Target, a TonB C-terminal domain-containing protein from Rhodanobacteraceae (possibly one domain of it): MSPQQQQQFRCEQTREQIQQQLSNKVKSPSDEANLKSLRESERISCAPPLVSPPASAAAMPAKYPAQAMRQHHQGVVIVQVELAADGSVTGDSVYQSSGFLDLDRSAMEAVRGWHFDTRLGLSLRVPVRFNLAN

Starting design, a minibinder of 80 residues: SLTREEQIEAIRNELAFLSREYRNMMKNPEATSDDFKFLRSQVRDAKRKGAKVNDELYEAAVALEKLTDEVLAELAAAAQ

The two are predicted to dock like this:
Amino acid sequence: MSPQQQQQFRCEQTREQIQQQLSNKVKSPSDEANLKSLRESERISCAPPLVSPPASAAAMPAKYPAQAMRQHHQGVVIVQVELAADGSVTGDSVYQSSGFLDLDRSAMEAVRGWHFDTRLGLSLRVPVRFNLAN
Amino acid sequence: SLTREEQIEAIRNELAFLSREYRNMMKNPEATSDDFKFLRSQVRDAKRKGAKVNDELYEAAVALEKLTDEVLAELAAAAQ
């Protein structure tokens, strides 16, 4: 079973457990706590695969905004991409903000020009890192 | 798979972040129309999510969108 198939299996198992908990007629505080835990597991296991930036990222890197450098904004933007069969980006959204909108924008602008491997699916997550040296 | 309450909380937190970024950009003399256009796109995404789950979140997103549109209109007028 491929890593992608294992991820999907865990996602499906977690969703089945949530469905079972939601079908219970009597709800207790422990049922609510269990459901909260299952939903966190769902969020982790059902997310699109997280992949490293593709080779095309080197040719079209995210630009560090001058304003962000002056204000010492740093962090990681996780971008969710939707792909065509050829690996080109057909849709994009901020999956997890860096906490700074200027970094989020730069990440989204860069990712739109990247080309991804589609072996893991047509919906992926990619981290875009902004670190200041020295 | 999120409950309605969890979806509401997630969207509320997103709108709080976008509102803070709007205020920060308004104080920043280096903020550009492209910065506000990106903010507007993120507000519109939150508006779509809110429309499906909670009228108050939808209306909050509409209000922030209006503020952002007004700034973009002012910046466009100043550029002429």
């Amino acid at each position: 079973m491929s890593p992608q198939q294992q991820q999907q299996f865990r996602c499906e198992q977690t969703r089945e457990q949530i469905q079972q908990q939601l079908s219970n007629k009597v709800k207790s505080p422990s049922d609510e706590a269990n459901l909260k835990s299952l939903r966190e597991s769902e969020r982790i296991s059902c997310a699109p695969p997280l992949v490293s930036p593709p080779a095309s990222a080197a040719a079209m890197p995210a630009k560090y905004p001058a304003q962000a450098m002056r204000q010492h904004h740093q962090g990681v933007v996780i971008v969710q991409v939707e792909l065509a069969a050829d690996g080109s980006v057909t849709g994009d959204s901020v999956y997890q903000s860096s906490g700074f909108l200027d970094l989020d924008r730069s990440a989204m602008e860069a990712v739109r020009g990247w080309h991804f491997d589609t072996r893991l699916g047509l919906s992926l997550r990619v981290p875009v890192r902004f670190n200041l040296a020295n | 798979s999120l409950t309605r309450e969890e979806q509401i909380e997630a969207i509320r937190n997103e709108l709080a972040f976008l509102s803070r970024e709007y205020r920060n950009m308004m104080k920043n003399p280096e903020a550009t129309s492209d910065d506000f256009k990106f903010l507007r796109s993120q507000v519109r995404d939150a508006k779509r999510k809110g429309a499906k789950v909670n009228d108050e979140l939808y209306e909050a997103a509409v209000a922030l969108e209006k503020l952002t549109d007004e700034v973009l209109a002012e910046l466009a007028a100043a550029a002429q």

The site centered on target Leu101 and the helix carrying it. Binder Phe17, Glu21, Phe38 and Leu39, from helices 1 and 2, gathered around this leucine. Polar contacts lay to the sides, where binder Asn28, Glu30 and Asp35 met target Gln67, Arg70 and Arg105, respectively, and the binder's N-terminal end reached target Arg39 and Glu42.

All structures and outcomes here were computed, not measured, with each effect taken from a comparison of modelled interfaces. Every round made replacements in the best binder so far, called the parent sequence.

Round 1 put glutamine in place of Ser1 and leucine in place of Asp35, for a large predicted loss. The variant could not be placed reliably on the target. Ser1 had hydrogen-bonded to target Arg39 and Glu42, and Asp35, on helix 2, had formed a salt bridge with target Arg105. Leucine cannot pair with a charge, which may account for part of the loss.

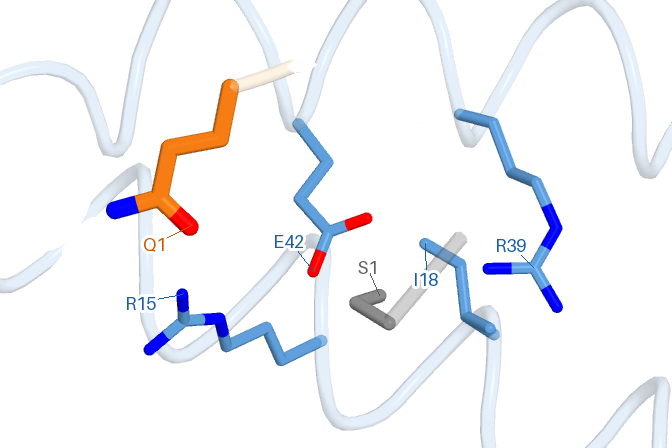
Glutamine in place of Ser1, overlaid on the parent's pose near target Arg15, Ile18, Arg39 and Glu42, with the old side chain gray, the new one orange and target residues blue. Here and below, any dashes link polar atoms that lie close in one sampled model; a bond that most other predictions lack is treated as absent in the text.

With aspartate in place of Asn28 and alanine in place of Gly50 in round 2, computed binding went down, and the pose became uncertain. Asn28, in a loop, had hydrogen-bonded to target Gln67, while Gly50 had no consistent partner. Aspartate keeps the shape of asparagine but trades its hydrogen-bond donor for a charge, perhaps a poor exchange here.

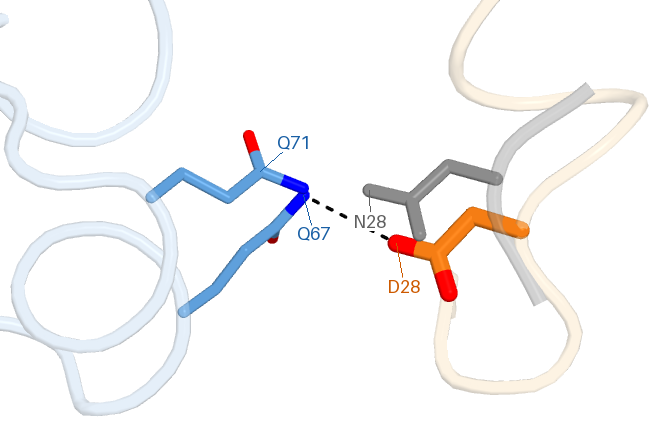
Aspartate in place of Asn28, with target Gln67 and Gln71.

Round 3 tried isoleucine in place of Leu2 and leucine in place of Phe38. The predicted loss was large, and no dependable pose emerged. Leu2 had only grazed target Arg39, whereas Phe38 had lain against target Leu101, Asp104, Arg105 and Met108. Leucine is also hydrophobic, but may cover that patch less well than a broad ring.

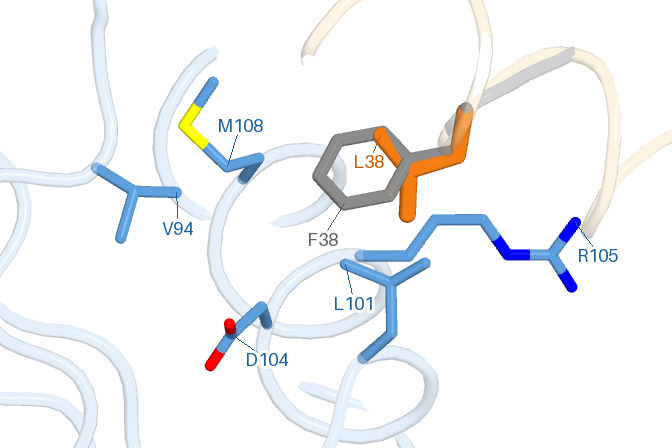
Leucine in place of Phe38, overlaid on the parent's pose among target Val94, Leu101, Asp104, Arg105 and Met108.

In round 4, arginine in place of Glu14 and glutamate in place of Asp45 gave a predicted gain. Neither old residue had kept up contact with the target. From helix 1, Arg14 now brushed target Val94, Ser97 and Asp104, and from helix 2, Glu45 just reached target Ser93. Swapping a negative charge for a positive one near an aspartate plausibly helped, though the contacts were light. Both replacements entered the parent sequence.

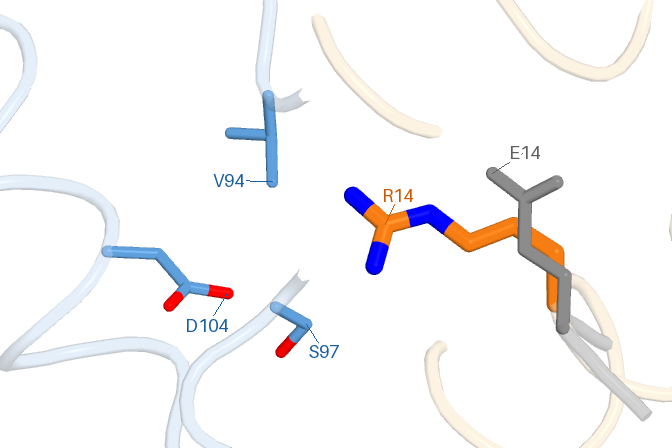
Arginine in place of Glu14, with target Val94, Ser97 and Asp104.

Glutamine in place of Asn28 and histidine in place of Phe38, in round 5, sent computed binding sharply down. The model found no settled position for the binder. Histidine kept a ring, but a smaller, more polar one that probably suits target Leu101 and Met108 less well. The longer glutamine may also have misplaced the amide that had met target Gln67.

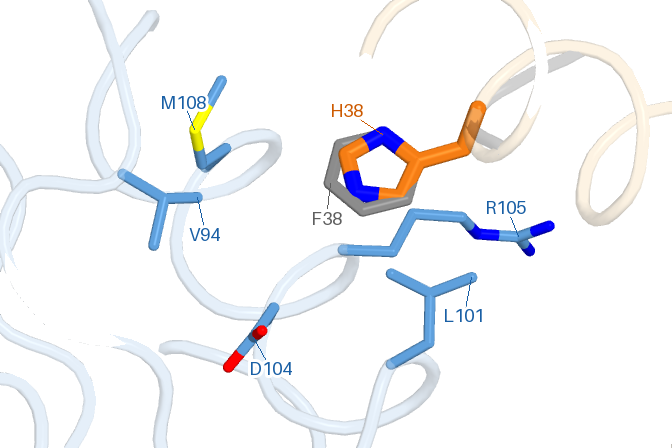
Histidine in place of Phe38, overlaid on the parent's pose among target Val94, Leu101, Asp104, Arg105 and Met108.

Round 6 combined leucine in place of Ala10 with alanine in place of Gly50, and computed binding went up. Ala10, on helix 1, had made no lasting contact, but leucine rested on target Pro3 and Gln4. The binder's N-terminus also gained contacts: Ser1 hydrogen-bonded to target Arg10 and Ile44, and Leu2 lay against target Gln7. Added hydrophobic reach was a likely cause, although Ala50, still without a partner, may have steadied helix 2. Both were carried forward, and this tolerance of Ala50 cast suspicion on Asp28 in round 2.

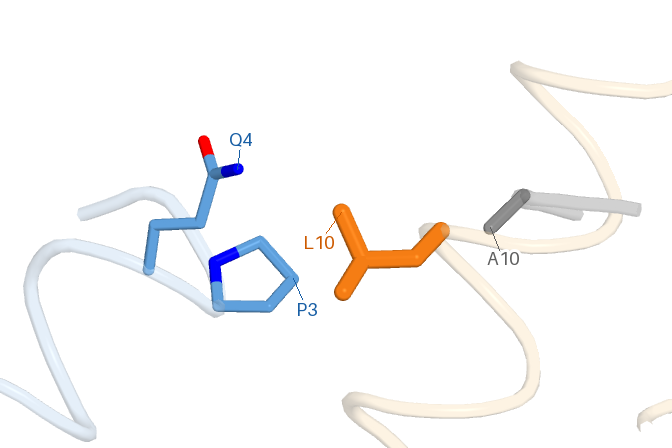
Leucine in place of Ala10, with target Pro3 and Gln4.

Round 7 brought tryptophan in place of Phe17 and glutamine in place of Leu18, with a large predicted loss and no trustworthy pose. Phe17 had fitted against target Gly99 and Leu101, and Leu18 had lightly touched the same leucine. The bigger ring may have crowded the target's loop, or glutamine may have disturbed a hydrophobic spot on helix 1.

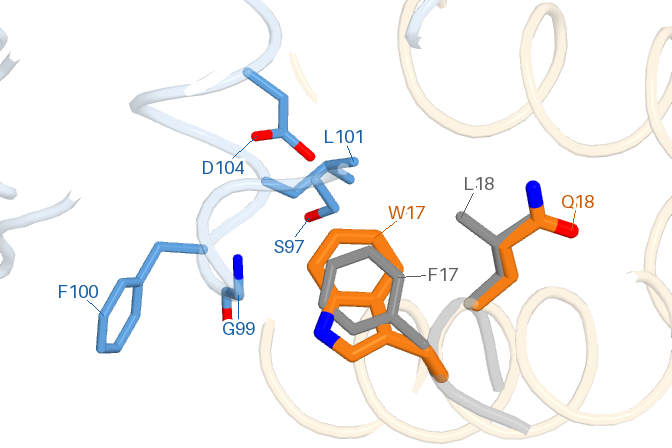
Tryptophan in place of Phe17 and glutamine in place of Leu18, overlaid on the parent's pose near target Ser97, Gly99, Phe100, Leu101 and Asp104.

When round 8 put glutamine in place of Glu30 and phenylalanine in place of Leu39, computed binding fell steeply. The binder's placement became unreliable. Glutamine lacks the charge with which Glu30, in a loop, had paired with target Arg70, and phenylalanine may have been too bulky where Leu39 had met target Leu101.

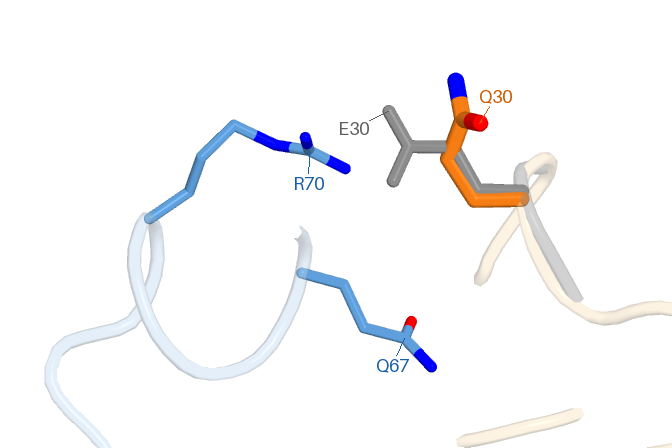
Glutamine in place of Glu30, overlaid on the parent's pose beside target Gln67 and Arg70.

Round 9 used glutamine in place of Glu6 and valine in place of Leu39. A large predicted loss followed, without a credible pose. In this parent sequence, Glu6 lay against target Pro3 and Gln6 and formed a salt bridge with target Arg10, which a neutral amide cannot do. Valine, shorter than leucine and less suited to a helix, may have fallen short of target Leu101.

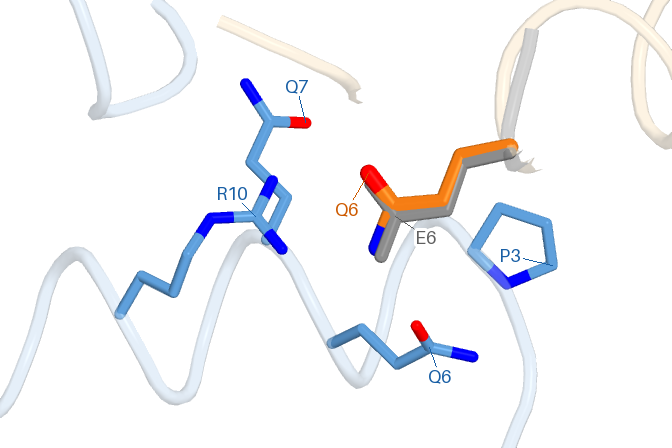
Glutamine in place of Glu6, overlaid on the parent's pose near target Pro3, Gln6, Gln7 and Arg10.

In round 10, methionine in place of Glu6, arginine in place of Glu30 and arginine in place of Gln42 drove computed binding far down. No clear pose remained. The acids that had paired with target Arg10 and Arg70 were gone, one now carrying a repelling charge. Position 42 also brought a charge to where glutamine had skimmed the hydrophobic target residues Val94, Leu101 and Met108. Any of these could have contributed.

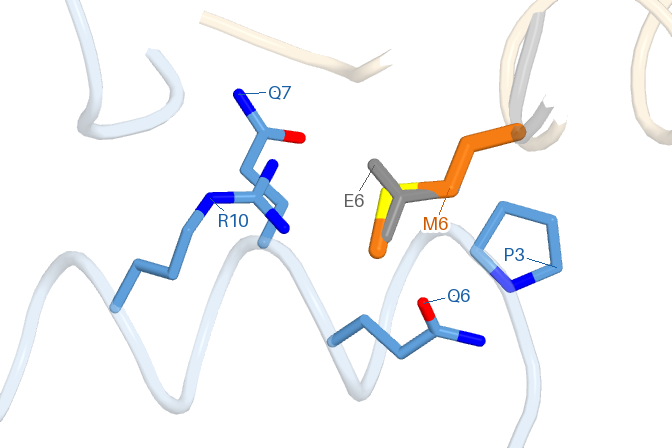
Methionine in place of Glu6, overlaid on the parent's pose near target Pro3, Gln6, Gln7 and Arg10.

Valine in place of Leu2 and glutamine in place of Thr3 produced a predicted loss in round 11. Leu2 had leaned on target Gln7 and Thr3 had grazed target Arg10, but neither new residue held a contact. The pose shifted, Ser1 lost its hydrogen bonds to target Arg10 and Ile44, and Glu6 left target Gln6. This short loop apparently helped seat the start of helix 1.

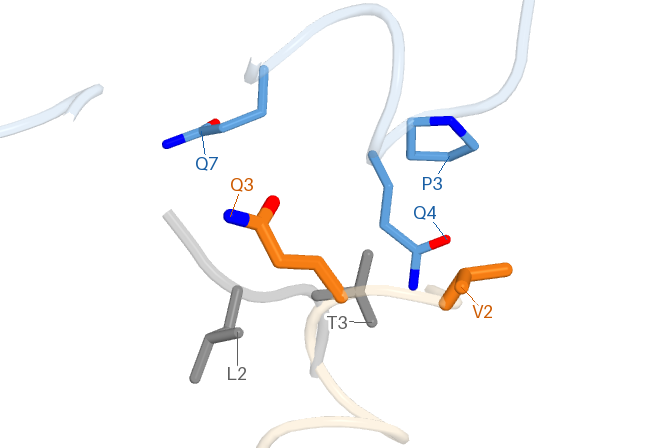
Valine in place of Leu2 and glutamine in place of Thr3, with the old binder overlaid on the new pose near target Pro3, Gln4 and Gln7.

Round 12 put glutamate in place of Asp35 and leucine in place of Gln42. Computed binding dropped heavily, leaving the pose in doubt. The old contacts did not readily explain this, since glutamate kept the charge facing target Arg105 and leucine seemed suited to target Val94, Leu101 and Met108. The acid's length or the glutamine's polarity may have mattered.

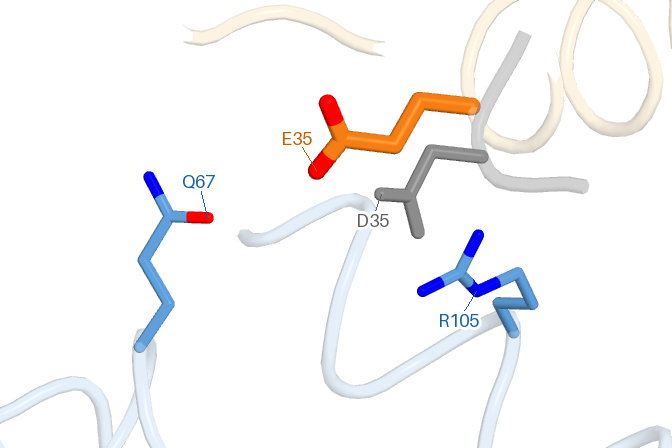
Glutamate in place of Asp35, with target Gln67 and Arg105.

Round 13 joined tyrosine in place of Leu10, aspartate in place of Phe38 and asparagine in place of Glu45, for a large predicted loss. The complex could not be modelled with confidence. Aspartate removed the ring from target Leu101 and Met108 and set a like charge near target Asp104, making it the leading suspect. Tyrosine may also have fitted poorly at target Pro3 and Gln4, while Glu45 had little contact to lose.

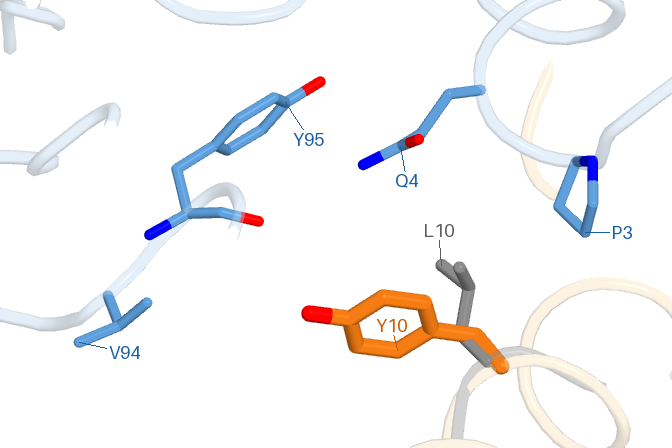
Tyrosine in place of Leu10, overlaid on the parent's pose near target Pro3, Gln4, Val94 and Tyr95.

With methionine in place of Glu21 and glutamine in place of Glu30, round 14 showed a large fall in computed binding and no reliable pose. Glu21 had both rested on target Leu101 and hydrogen-bonded to its backbone. Methionine could supply the packing but is a poor hydrogen-bond partner, and Gln30 again gave up the charge opposite target Arg70.

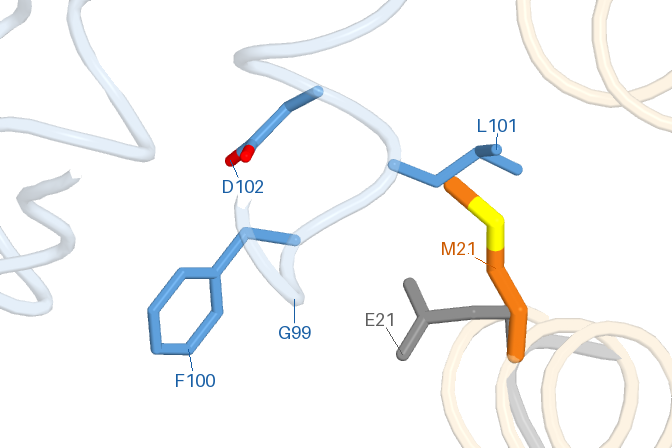
Methionine in place of Glu21, overlaid on the parent's pose near target Gly99, Phe100, Leu101 and Asp102.

In round 15, glutamine in place of Phe17 and leucine in place of Glu21 led to a large predicted loss. Leu21 lay against target Gly99 and Leu101 but made no backbone hydrogen bond, and Gln17 only skimmed target Tyr95, Gln96 and Ser97. The binder shifted, losing the contacts of Ser1 and Leu2, while Glu6 gained a salt bridge with target Arg15 but came close to the like charge of target Glu42. Hydrophobic contact alone seemed insufficient to hold the original pose.

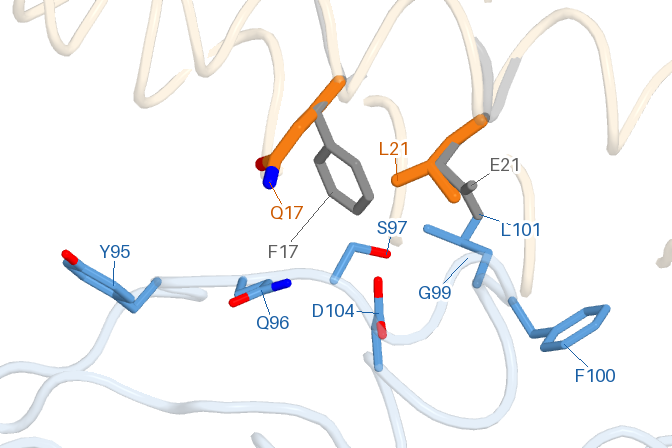
Leucine in place of Glu21 and glutamine in place of Phe17, with the old binder overlaid on the new pose near target Tyr95, Gln96, Ser97, Gly99, Phe100, Leu101 and Asp104.

Round 16 put asparagine in place of Asp55, lysine in place of Ala60 and arginine in place of Glu74, and computed binding rose. These helix 3 positions had no steady target contact before or after, yet Arg14 gained a salt bridge with target Asp104. The effect was presumably indirect, perhaps through the binder's more positive charge or a small adjustment of its helices. All three joined the parent sequence.

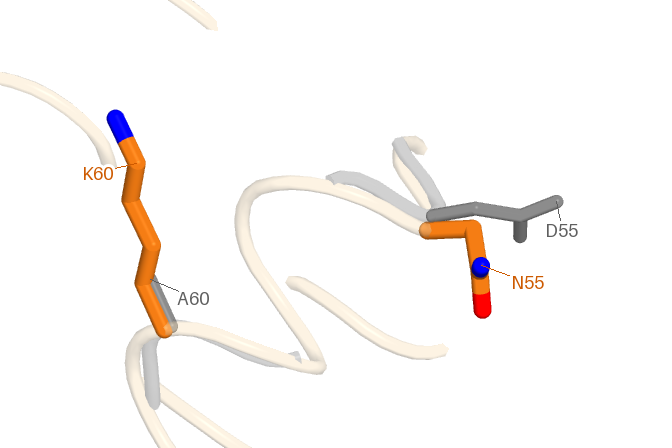
Asparagine in place of Asp55 and lysine in place of Ala60, with no target residue close enough to be drawn.

Asparagine in place of Leu10, tyrosine in place of Arg14 and asparagine in place of Glu30 made round 17 a large predicted loss. Asn10 no longer met target Pro3 and Gln4, and Asn30 did not engage target Arg70. Tyr14 lay on target Ser97, giving up the arginine's packing on target Val94 and salt bridge with Asp104. Binder Ser1 and Glu9 also parted from target Ile44 and Pro3, respectively. The loss probably reflected several weakened anchors.

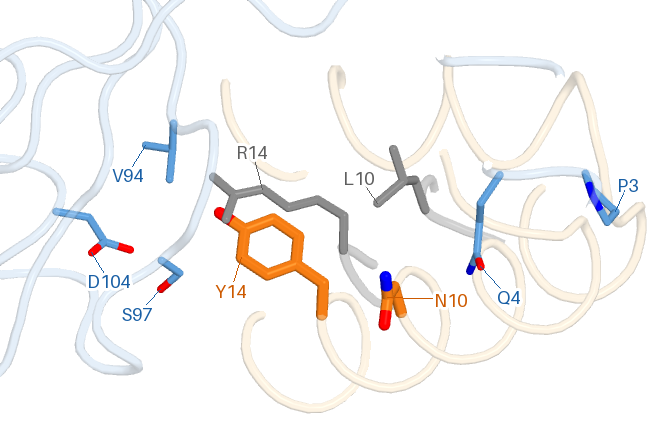
Tyrosine in place of Arg14 and asparagine in place of Leu10, with target Pro3, Gln4, Val94, Ser97 and Asp104.

Round 18 tried lysine in place of both Leu2 and Glu21. Computed binding went far down, and the pose was unresolved. Lysine cannot accept a hydrogen bond from the backbone of target Leu101, as Glu21 presumably had. At position 2, it exchanged the leucine lying on target Gln7 for a positive charge near target Arg10.

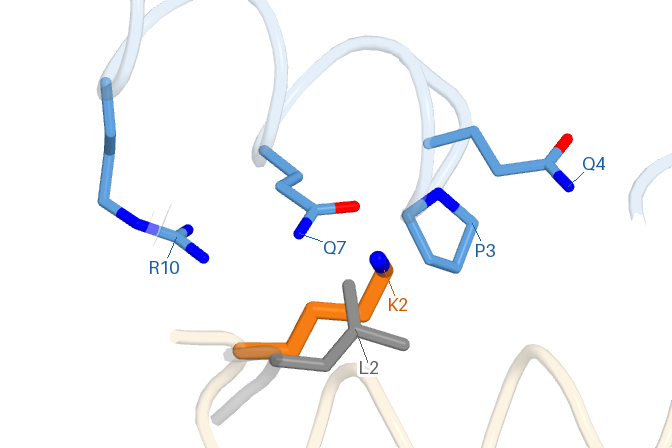
Lysine in place of Leu2, overlaid on the parent's pose near target Pro3, Gln4, Gln7 and Arg10.

In round 19, glutamate in place of Thr3 and threonine in place of Leu10 gave a predicted loss. Glu3 lay against target Arg39, where Thr3 had grazed target Arg10, but Thr10 lost touch with target Pro3 and Gln4. Binder Ser1, Leu2 and Glu6 also came away from target Ile44, Gln7 and Pro3, respectively. As with asparagine, a small polar residue at position 10 seemed unable to hold the target's N-terminal helix.

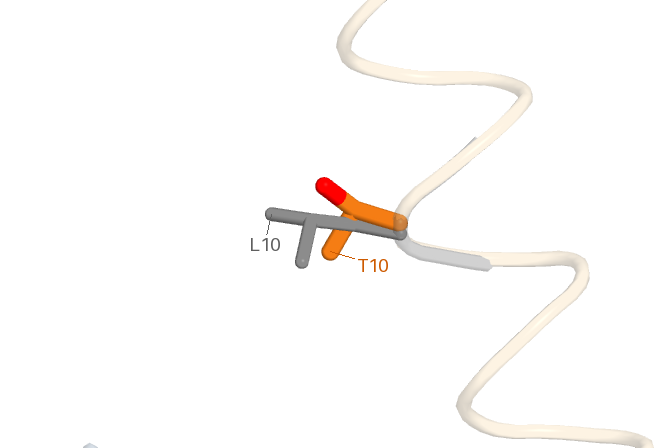
Threonine in place of Leu10, with the old binder overlaid on the new pose and no target residue close enough to be drawn.

The best design was the parent sequence from round 16, carrying Leu10, Arg14, Glu45, Ala50, Asn55, Lys60 and Arg74. Its modelled interface was confident, and its predicted gain over the start was large.

Final design: SLTREEQIELIRNRLAFLSREYRNMMKNPEATSDDFKFLRSQVREAKRKAAKVNNELYEKAVALEKLTDEVLARLAAAAQ

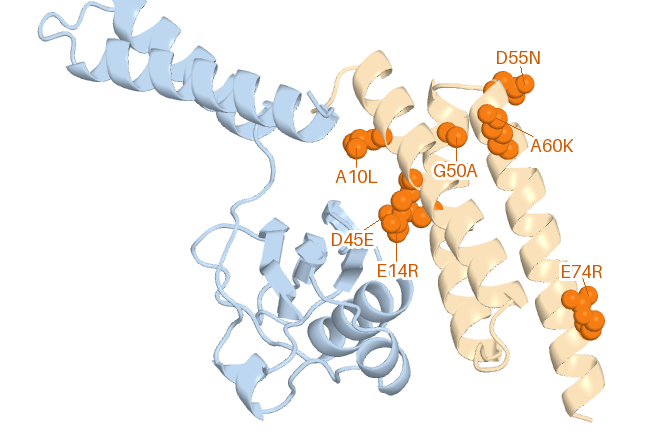
The whole final complex, with the target pale blue, the binder pale orange and side chains that differ from the start as orange spheres.

The predictions favored a close hydrophobic fit around target Leu101. Binder Phe17 covered target Gly99, Phe100 and Leu101, Phe38 spanned target Leu101, Asp104, Arg105 and Met108, and Leu39 completed the cluster, with Glu21 bonding to the target backbone. Around this center, they favored complementary charges: binder Glu6 with target Arg10, Glu30 with target Arg70, Asp34 and Asp35 with target Arg105, and Arg14 with target Asp104. At the target's N-terminal helix, they favored leucine at binder positions 2 and 10, supported by Glu9 on target Pro3 and a backbone hydrogen bond from Ser1 to target Ile44.

The changes to avoid, by these predictions, were resizing the central hydrophobic residues or making them polar, removing or reversing the charge at binder positions 6, 21, 30 and 35, and putting a small polar residue at position 10. Replacements always came in groups, so each single preference remained an inference. The predicted gains all came from positions that had lacked steady target contact, with the established center left intact.